# Interface variants of a minibinder against Brucella glutaredoxin

Target, glutaredoxin from Brucella: MTHTSTPHILIYTTPTCPDCHALKRWLSEQGLSYEERDLSEPEIAEEAKARTGVRVAPITIVGSEIFYGTFVRQKPGLLKALGLNDGL

Starting minibinder: SLHFTYWYIPHEGGVDVILFVIIRGRLHIIVVRAKSERQAERMGYAAQRVVRRMDRQGESSARRVIRRIRRAVARIQ

In silico complex, binder last:
Amino acid sequence: MTHTSTPHILIYTTPTCPDCHALKRWLSEQGLSYEERDLSEPEIAEEAKARTGVRVAPITIVGSEIFYGTFVRQKPGLLKALGLNDGL
Amino acid sequence: SLHFTYWYIPHEGGVDVILFVIIRGRLHIIVVRAKSERQAERMGYAAQRVVRRMDRQGESSARRVIRRIRRAVARIQ
Repeated sequence: MTHTSTPHILIYTTPTCPDCHALKRWLSEQGLSYEERDLSEPEIAEEAKARTGVRVAPITIVGSEIFYGTFVRQKPGLLKALGLNDGL
Repeated sequence: SLHFTYWYIPHEGGVDVILFVIIRGRLHIIVVRAKSERQAERMGYAAQRVVRRMDRQGESSARRVIRRIRRAVARIQ
């Protein structure tokens, strides 16, 4: 469920990325909408690098917060940023 | 012209380098496993140098480009 206080979620993914699939699956399971951009596209790749300073995928941006690396590594920060399951 | 980008996908045993090259409008994907971020960086730079050289030379054969990329990256492993 989305509402005006829910931060915008943008993800940068690649076509052949298991952690990208895990990330998307998890976001969907939480009922969260997200915008996805494909890093195999050169303009998107330049945009992502300029915006984040990293070349590691997947990348998740929640409002102004940037998370990257494996889904397992991102998940604790995502829970906090999104106000989800704070007790784990 | 040739379009090229690359990205790192970390995992428990190292990092995959995913190389994206577009040759005459078709996307080609090469995945190479690196043992460290440093090795992955070297692979990415090596592939980029190959693509830039072949693009300047007017190369349009996917087979030749991919072969050269794979050769350059293999030297680092």

All structures and effects on binding are computed, not measured.

## 1. Binder position 20

Changing phenylalanine 20 to leucine is predicted to render the binder far less potent at binding the target. The phenyl ring lies against target Thr14, Pro15 and Ser40, whereas leucine meets Pro42 instead. The smaller side chain probably leaves that patch uncovered. The starting design remains the current lead.

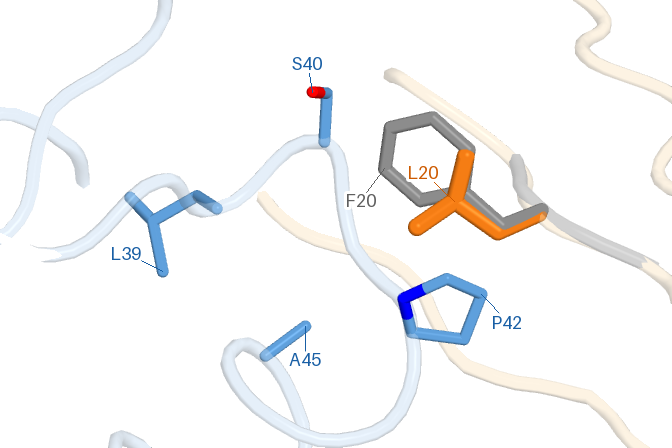
Phenylalanine 20 to leucine, overlaid on the new pose, with the old side chain gray, the new one orange and target Leu39, Ser40, Pro42 and Ala45 blue. Each close-up shows one of several predicted models, with close polar atoms joined by dashes; the description keeps to bonds found in a majority of the models.

## 2. Binder positions 6, 27 and 29

The variant with tyrosine 6 to leucine, leucine 27 to tyrosine and isoleucine 29 to arginine greatly underperforms the current lead in predicted binding. Position 6 loses its backbone hydrogen bond and most of its packing with target Arg55, and position 29 leaves target Pro15. Either loss could matter, while position 27 still meets target Ser40.

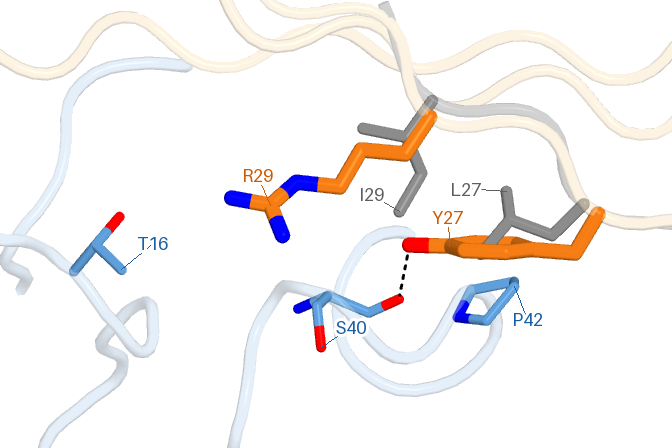
Leucine 27 to tyrosine and isoleucine 29 to arginine, overlaid near target Thr16, Ser40 and Pro42.

## 3. Binder positions 7, 18 and 20

When tryptophan 7 to tyrosine, isoleucine 18 to asparagine and phenylalanine 20 to tryptophan are introduced, the modelled complex is much weaker. In the current lead, Trp7 on the first strand nestles among target Leu39, Ala45, Ala48, Arg55, Val56 and Ile59. Disturbing this largely nonpolar pocket is a plausible cause, but the variant cannot be placed reliably on the target.

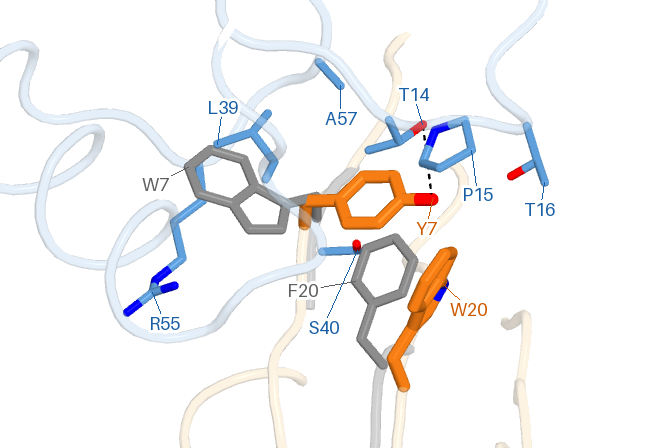
Tryptophan 7 to tyrosine and phenylalanine 20 to tryptophan, near target Thr14, Pro15, Leu39 and Arg55.

## 4. Binder positions 7, 10 and 18

Carrying tryptophan 7 to lysine, proline 10 to tyrosine and isoleucine 18 to histidine, the binder is severely impaired in predicted binding relative to the current lead. No dependable pose emerges. Charged lysine should suit the target's nonpolar pocket poorly, though replacing binder Pro10, which rests on target Val56, Gly69 and Thr70, may also contribute.

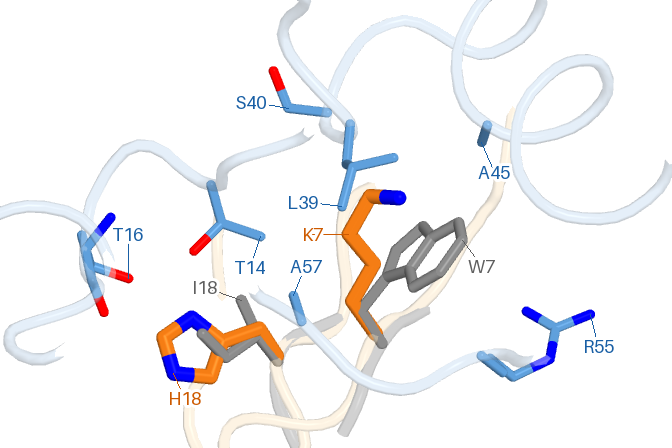
Tryptophan 7 to lysine and isoleucine 18 to histidine, laid onto the earlier pose near target Thr14, Leu39 and Arg55.

## 5. Binder position 27

Changing leucine 27 to phenylalanine is expected to make the binder less potent. Both side chains reach target Ser40 from the binder's third strand, so the larger ring gains no new partner. The contacts do not explain the decline.

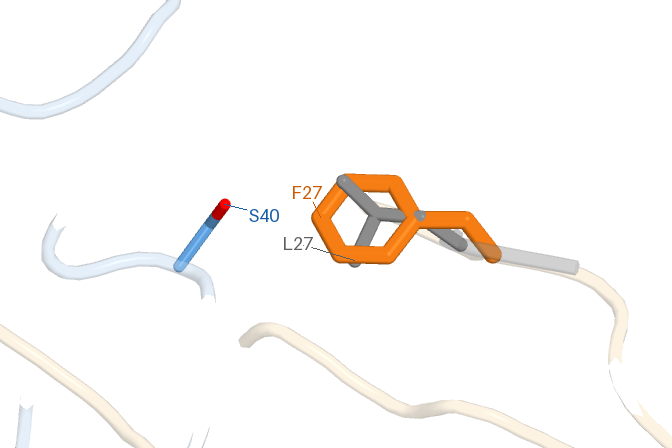
Leucine 27 to phenylalanine, beside target Ser40.

## 6. Binder position 7

The binder with tryptophan 7 to asparagine is predicted to fall far short of the current lead. Its placement on the target becomes uncertain. This single edit isolates the importance of binder Trp7, whose broad indole ring presumably fills the pocket as a small polar amide cannot.

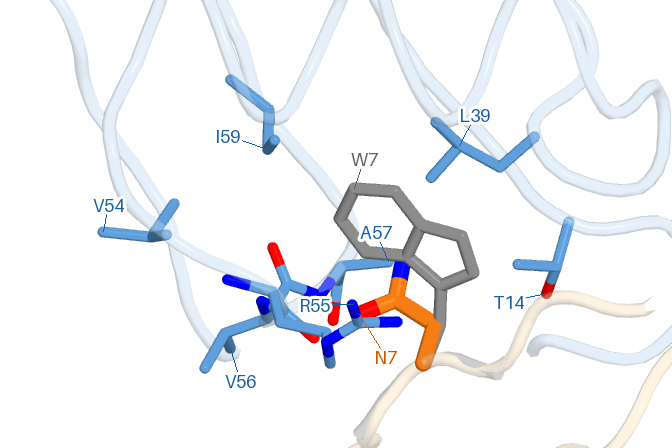
Tryptophan 7 to asparagine, laid onto the earlier pose near target Leu39, Arg55, Val56 and Ile59.

## 7. Binder position 6

When tyrosine 6 to tryptophan is introduced, the computed complex is tighter. Position 6 keeps its backbone hydrogen bond and packing with target Arg55, and the larger ring may offer that arginine a better surface. Binder Thr5 gains a hydrogen bond to target Arg55, and binder Trp7 gains one to the backbone of target Leu39, although binder Pro10 leaves target Gly69 and Thr70. This variant becomes the current lead.

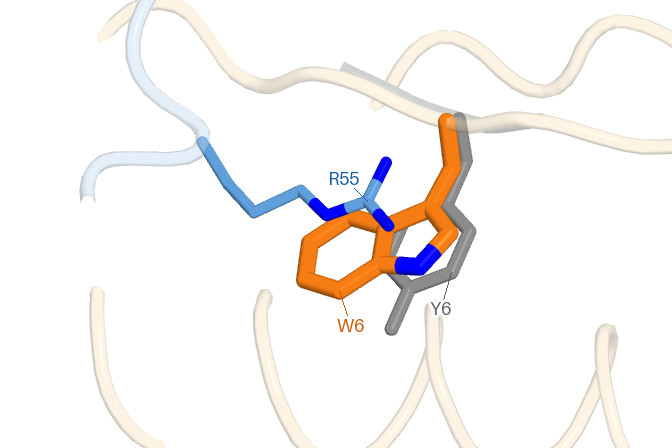
Tyrosine 6 to tryptophan, beside target Arg55.

## 8. Binder positions 10, 29 and 37

With proline 10 to aspartate, isoleucine 29 to phenylalanine and glutamate 37 to aspartate, predicted binding is greatly impaired relative to the current lead. Position 10 trades packing on target Val56 for a salt bridge with target Arg73, and the other edited residues make no stable contact. The pose shifts and binder Trp7 loses its hold on target Leu39, a cost the salt bridge apparently cannot offset.

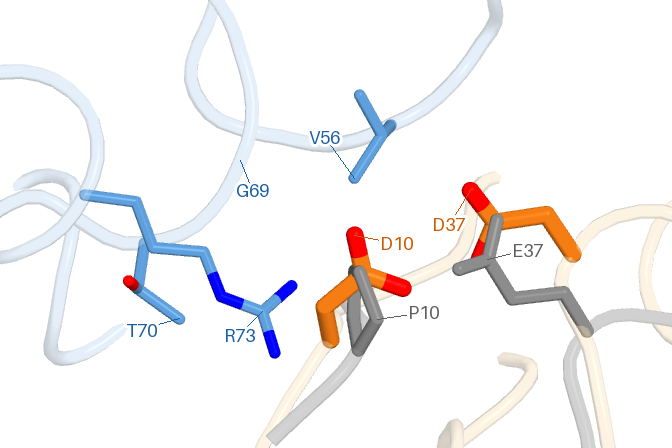
Proline 10 to aspartate and glutamate 37 to aspartate, near target Val56, Gly69, Thr70 and Arg73.

## 9. Binder positions 7, 20 and 27

Together, tryptophan 7 to valine, phenylalanine 20 to leucine and leucine 27 to histidine lower the binder's predicted potency. Of the target's pocket residues, binder Val7 reaches only Leu39, without the hydrogen bond. In a shifted pose, positions 20 and 27 meet target Pro42, and the former gives up target Thr14 and Pro15. Reduced aromatic packing is a likely explanation.

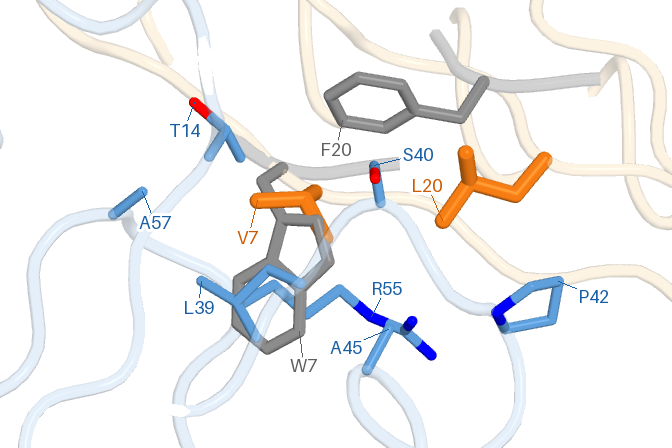
Tryptophan 7 to valine and phenylalanine 20 to leucine, near target Thr14, Leu39, Ser40 and Pro42.

## 10. Binder position 9

The binder with isoleucine 9 to glutamate is predicted to underperform the current lead by a wide margin. Binder Ile9 sits against target Cys17, and the edit puts a charge in place of that nonpolar contact. The variant has no trustworthy pose, so the cause remains unresolved.

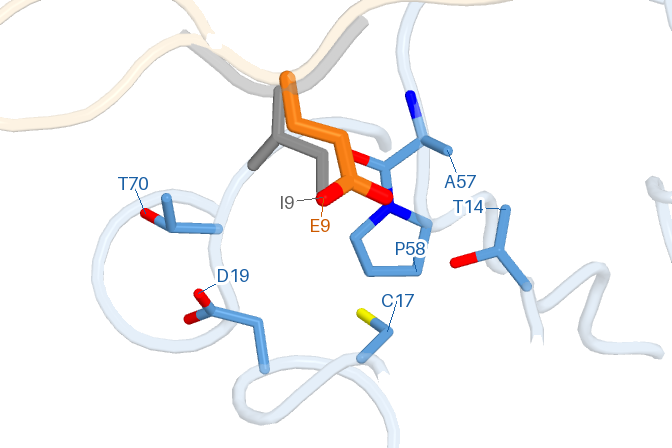
Isoleucine 9 to glutamate, laid onto the earlier pose near target Thr14, Cys17 and Asp19.

## 11. Binder positions 8, 18 and 20

When tyrosine 8 to glutamine, isoleucine 18 to methionine and phenylalanine 20 to tyrosine are introduced, the modelled complex is weaker. Position 8 retains its backbone pairing with target Arg55 and Ala57, position 18 stays peripheral, and position 20 covers the same patch. Binder His3 loses target Pro42, but other contacts form, leaving no clear structural explanation.

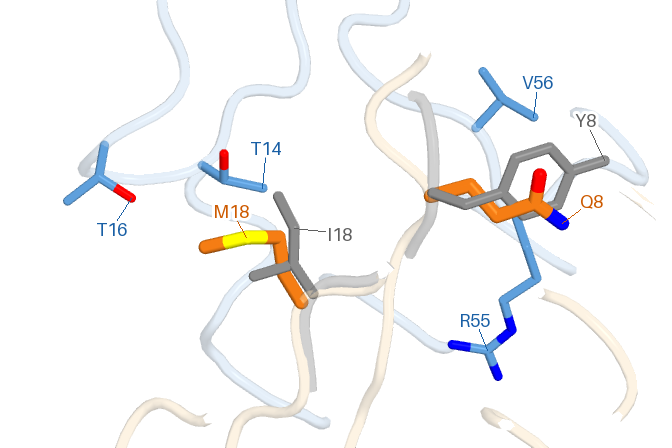
Tyrosine 8 to glutamine and isoleucine 18 to methionine, near target Thr14, Thr16, Arg55 and Val56.

## 12. Binder position 5

Carrying threonine 5 to methionine, the binder is strongly impaired in computed binding against the current lead. Threonine touches target Ser40 and Ala45 and hydrogen bonds to Arg55, whereas methionine keeps only Ala45. Binder Trp7 also loses its hydrogen bond to target Leu39, suggesting that the longer side chain unsettles the neighbouring pocket.

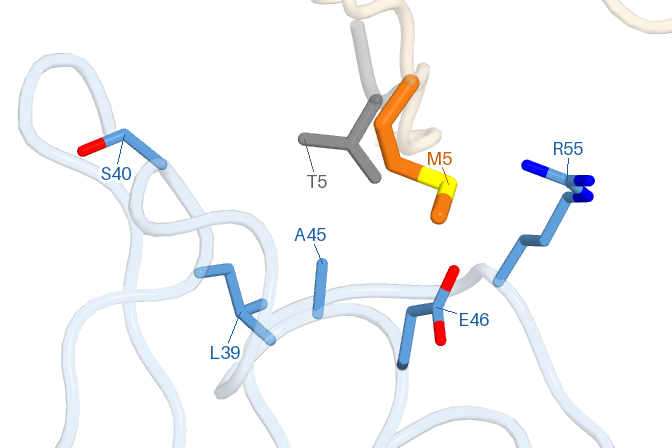
Threonine 5 to methionine, near target Leu39, Ser40, Ala45 and Arg55.

## 13. Binder positions 7, 9 and 48

Combining tryptophan 7 to glutamine, isoleucine 9 to phenylalanine and glutamine 48 to threonine is predicted to render the binder far less potent. The variant finds no convincing pose. Binder Gln48, on the first helix, only grazes target Arg55 in the current lead, so the missing indole is a likelier cause, though position 9 may share responsibility.

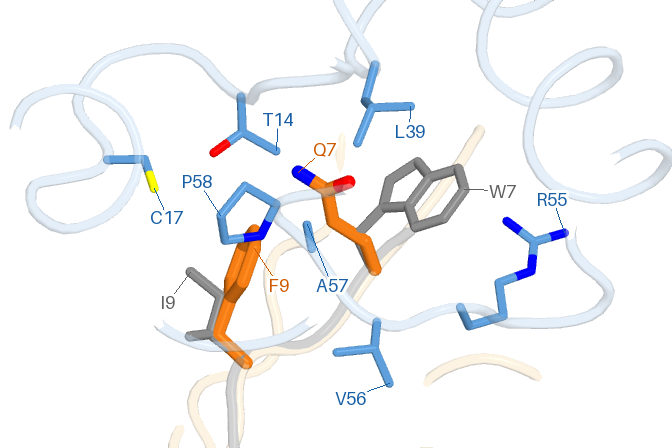
Tryptophan 7 to glutamine and isoleucine 9 to phenylalanine, laid onto the earlier pose near target Cys17, Leu39 and Arg55.

## 14. Binder positions 5, 7 and 9

The variant with threonine 5 to isoleucine, tryptophan 7 to tyrosine and isoleucine 9 to threonine trails far behind the current lead in predicted binding. Positions 5 and 7 lose their hydrogen bonds, and position 9 leaves target Cys17. Tyrosine reaches target Thr14, Leu39 and Arg55 but misses the rest of the pocket, hinting that aromatic character alone is insufficient.

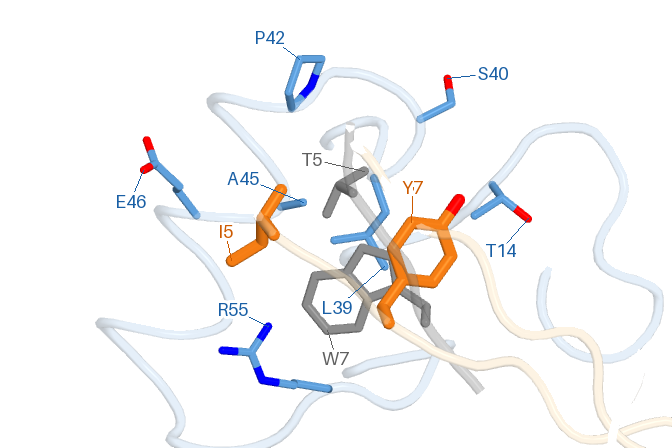
Tryptophan 7 to tyrosine and threonine 5 to isoleucine, near target Leu39, Pro42, Ala45 and Arg55.

## 15. Binder position 5

When threonine 5 to proline is introduced, the predicted complex is much weaker. Its geometry is uncertain. Proline lacks the hydroxyl that can bond to target Arg55, and its constrained backbone may distort the strand that carries binder Trp7.

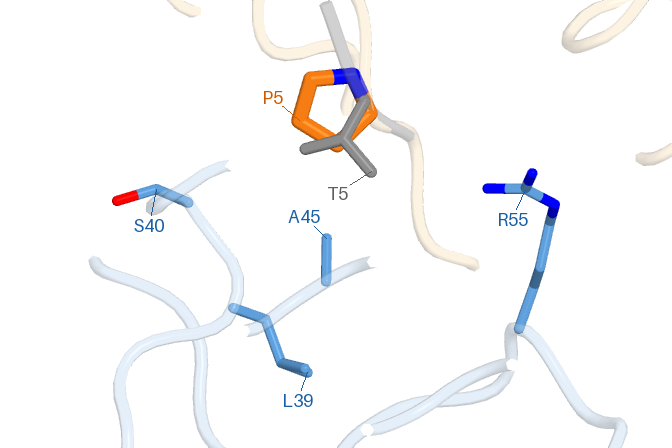
Threonine 5 to proline, near target Leu39, Ser40, Ala45 and Arg55.

## 16. Binder positions 5, 8 and 9

Carrying threonine 5 to valine, tyrosine 8 to isoleucine and isoleucine 9 to glutamate, the binder is essentially unchanged in predicted binding. Binder Glu9 here hydrogen bonds to target Thr14 and Thr16, and binder Ile8 preserves the backbone pairing. Valine loses the hydrogen bond to target Arg55, so gains and losses may cancel. The current lead stays.

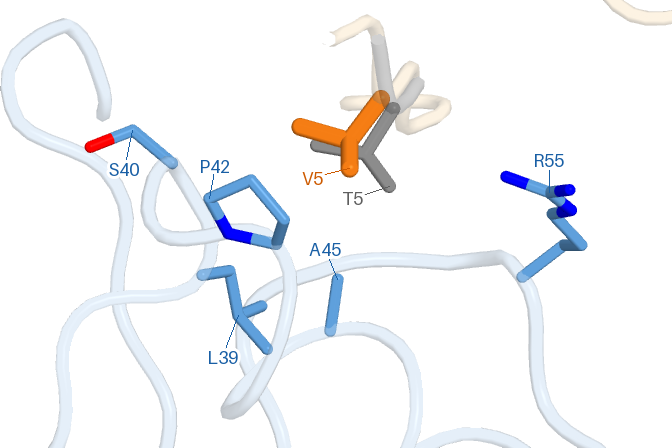
Threonine 5 to valine, near target Ser40, Pro42, Ala45 and Arg55.

## 17. Binder positions 8, 9 and 18

Together, tyrosine 8 to isoleucine, isoleucine 9 to glutamate and isoleucine 18 to alanine are predicted to render the binder more potent. Binder Glu9 again bonds to target Thr14 and Thr16, this time with binder Thr5 retained. Position 8 keeps its backbone pairing and its packing on target Val56, position 18 only brushes target Thr16, and binder Pro10 regains target Gly69 and Thr70.

A carboxylate suits threonine hydroxyls, but glutamate alone fares poorly in variant 10, so any benefit seems to depend on its neighbours. All three edits pass into the current lead.

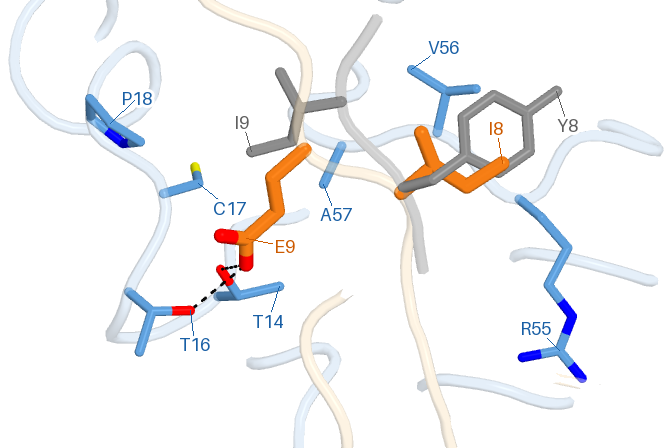
Isoleucine 9 to glutamate and tyrosine 8 to isoleucine, near target Thr14, Thr16, Cys17 and Val56.

## 18. Binder position 9

The binder with glutamate 9 to glutamine roughly matches the current lead in predicted binding. Glutamine keeps the hydrogen bonds to target Thr14 and Thr16 and adds one to the latter's backbone. Hydrogen bonding therefore appears to matter more here than charge. The edit is not carried forward.

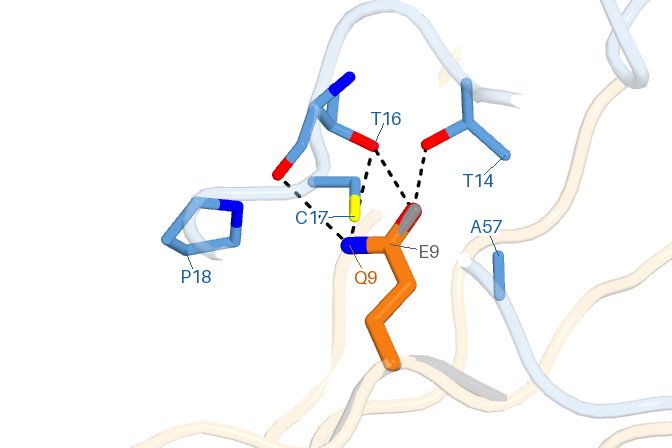
Glutamate 9 to glutamine, near target Thr14, Thr16 and Cys17.

## The final design and what the predictions favor

Variant 17 is the best overall, with predicted binding far better than that of the starting design. It carries tyrosine 6 to tryptophan, tyrosine 8 to isoleucine, isoleucine 9 to glutamate and isoleucine 18 to alanine, and its interface is modelled with confidence.

Final sequence: SLHFTWWIEPHEGGVDVALFVIIRGRLHIIVVRAKSERQAERMGYAAQRVVRRMDRQGESSARRVIRRIRRAVARIQ

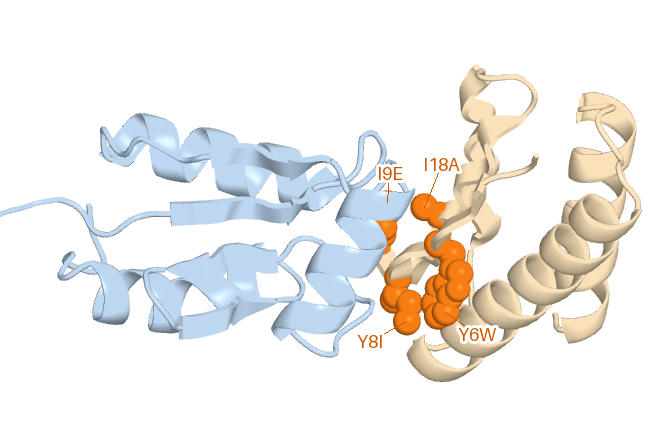
The final complex, with the target pale blue, the binder pale orange and side chains that differ from the start as orange spheres.

The predictions favor a binder whose first strand pairs with the backbone of target Arg55 and Ala57 through position 8 and places Trp7 in the pocket around target Leu39, Ala45 and Ile59. Every variant lacking that tryptophan ranks lower. On the same strand, they favor tryptophan at position 6 against target Arg55, a compact hydrogen-bonding threonine at position 5, and proline at position 10. Position 9 can engage target Thr14 and Thr16 with glutamate or glutamine, an arrangement seen only alongside binder Ile8. On the second strand, binder Phe20 is preferred for covering target Thr14, Pro15 and Ser40.

The predictions argue against replacing binder Trp7, placing methionine or proline at position 5, shrinking position 20 to leucine, enlarging position 27 to phenylalanine, and introducing glutamate at position 9 on its own.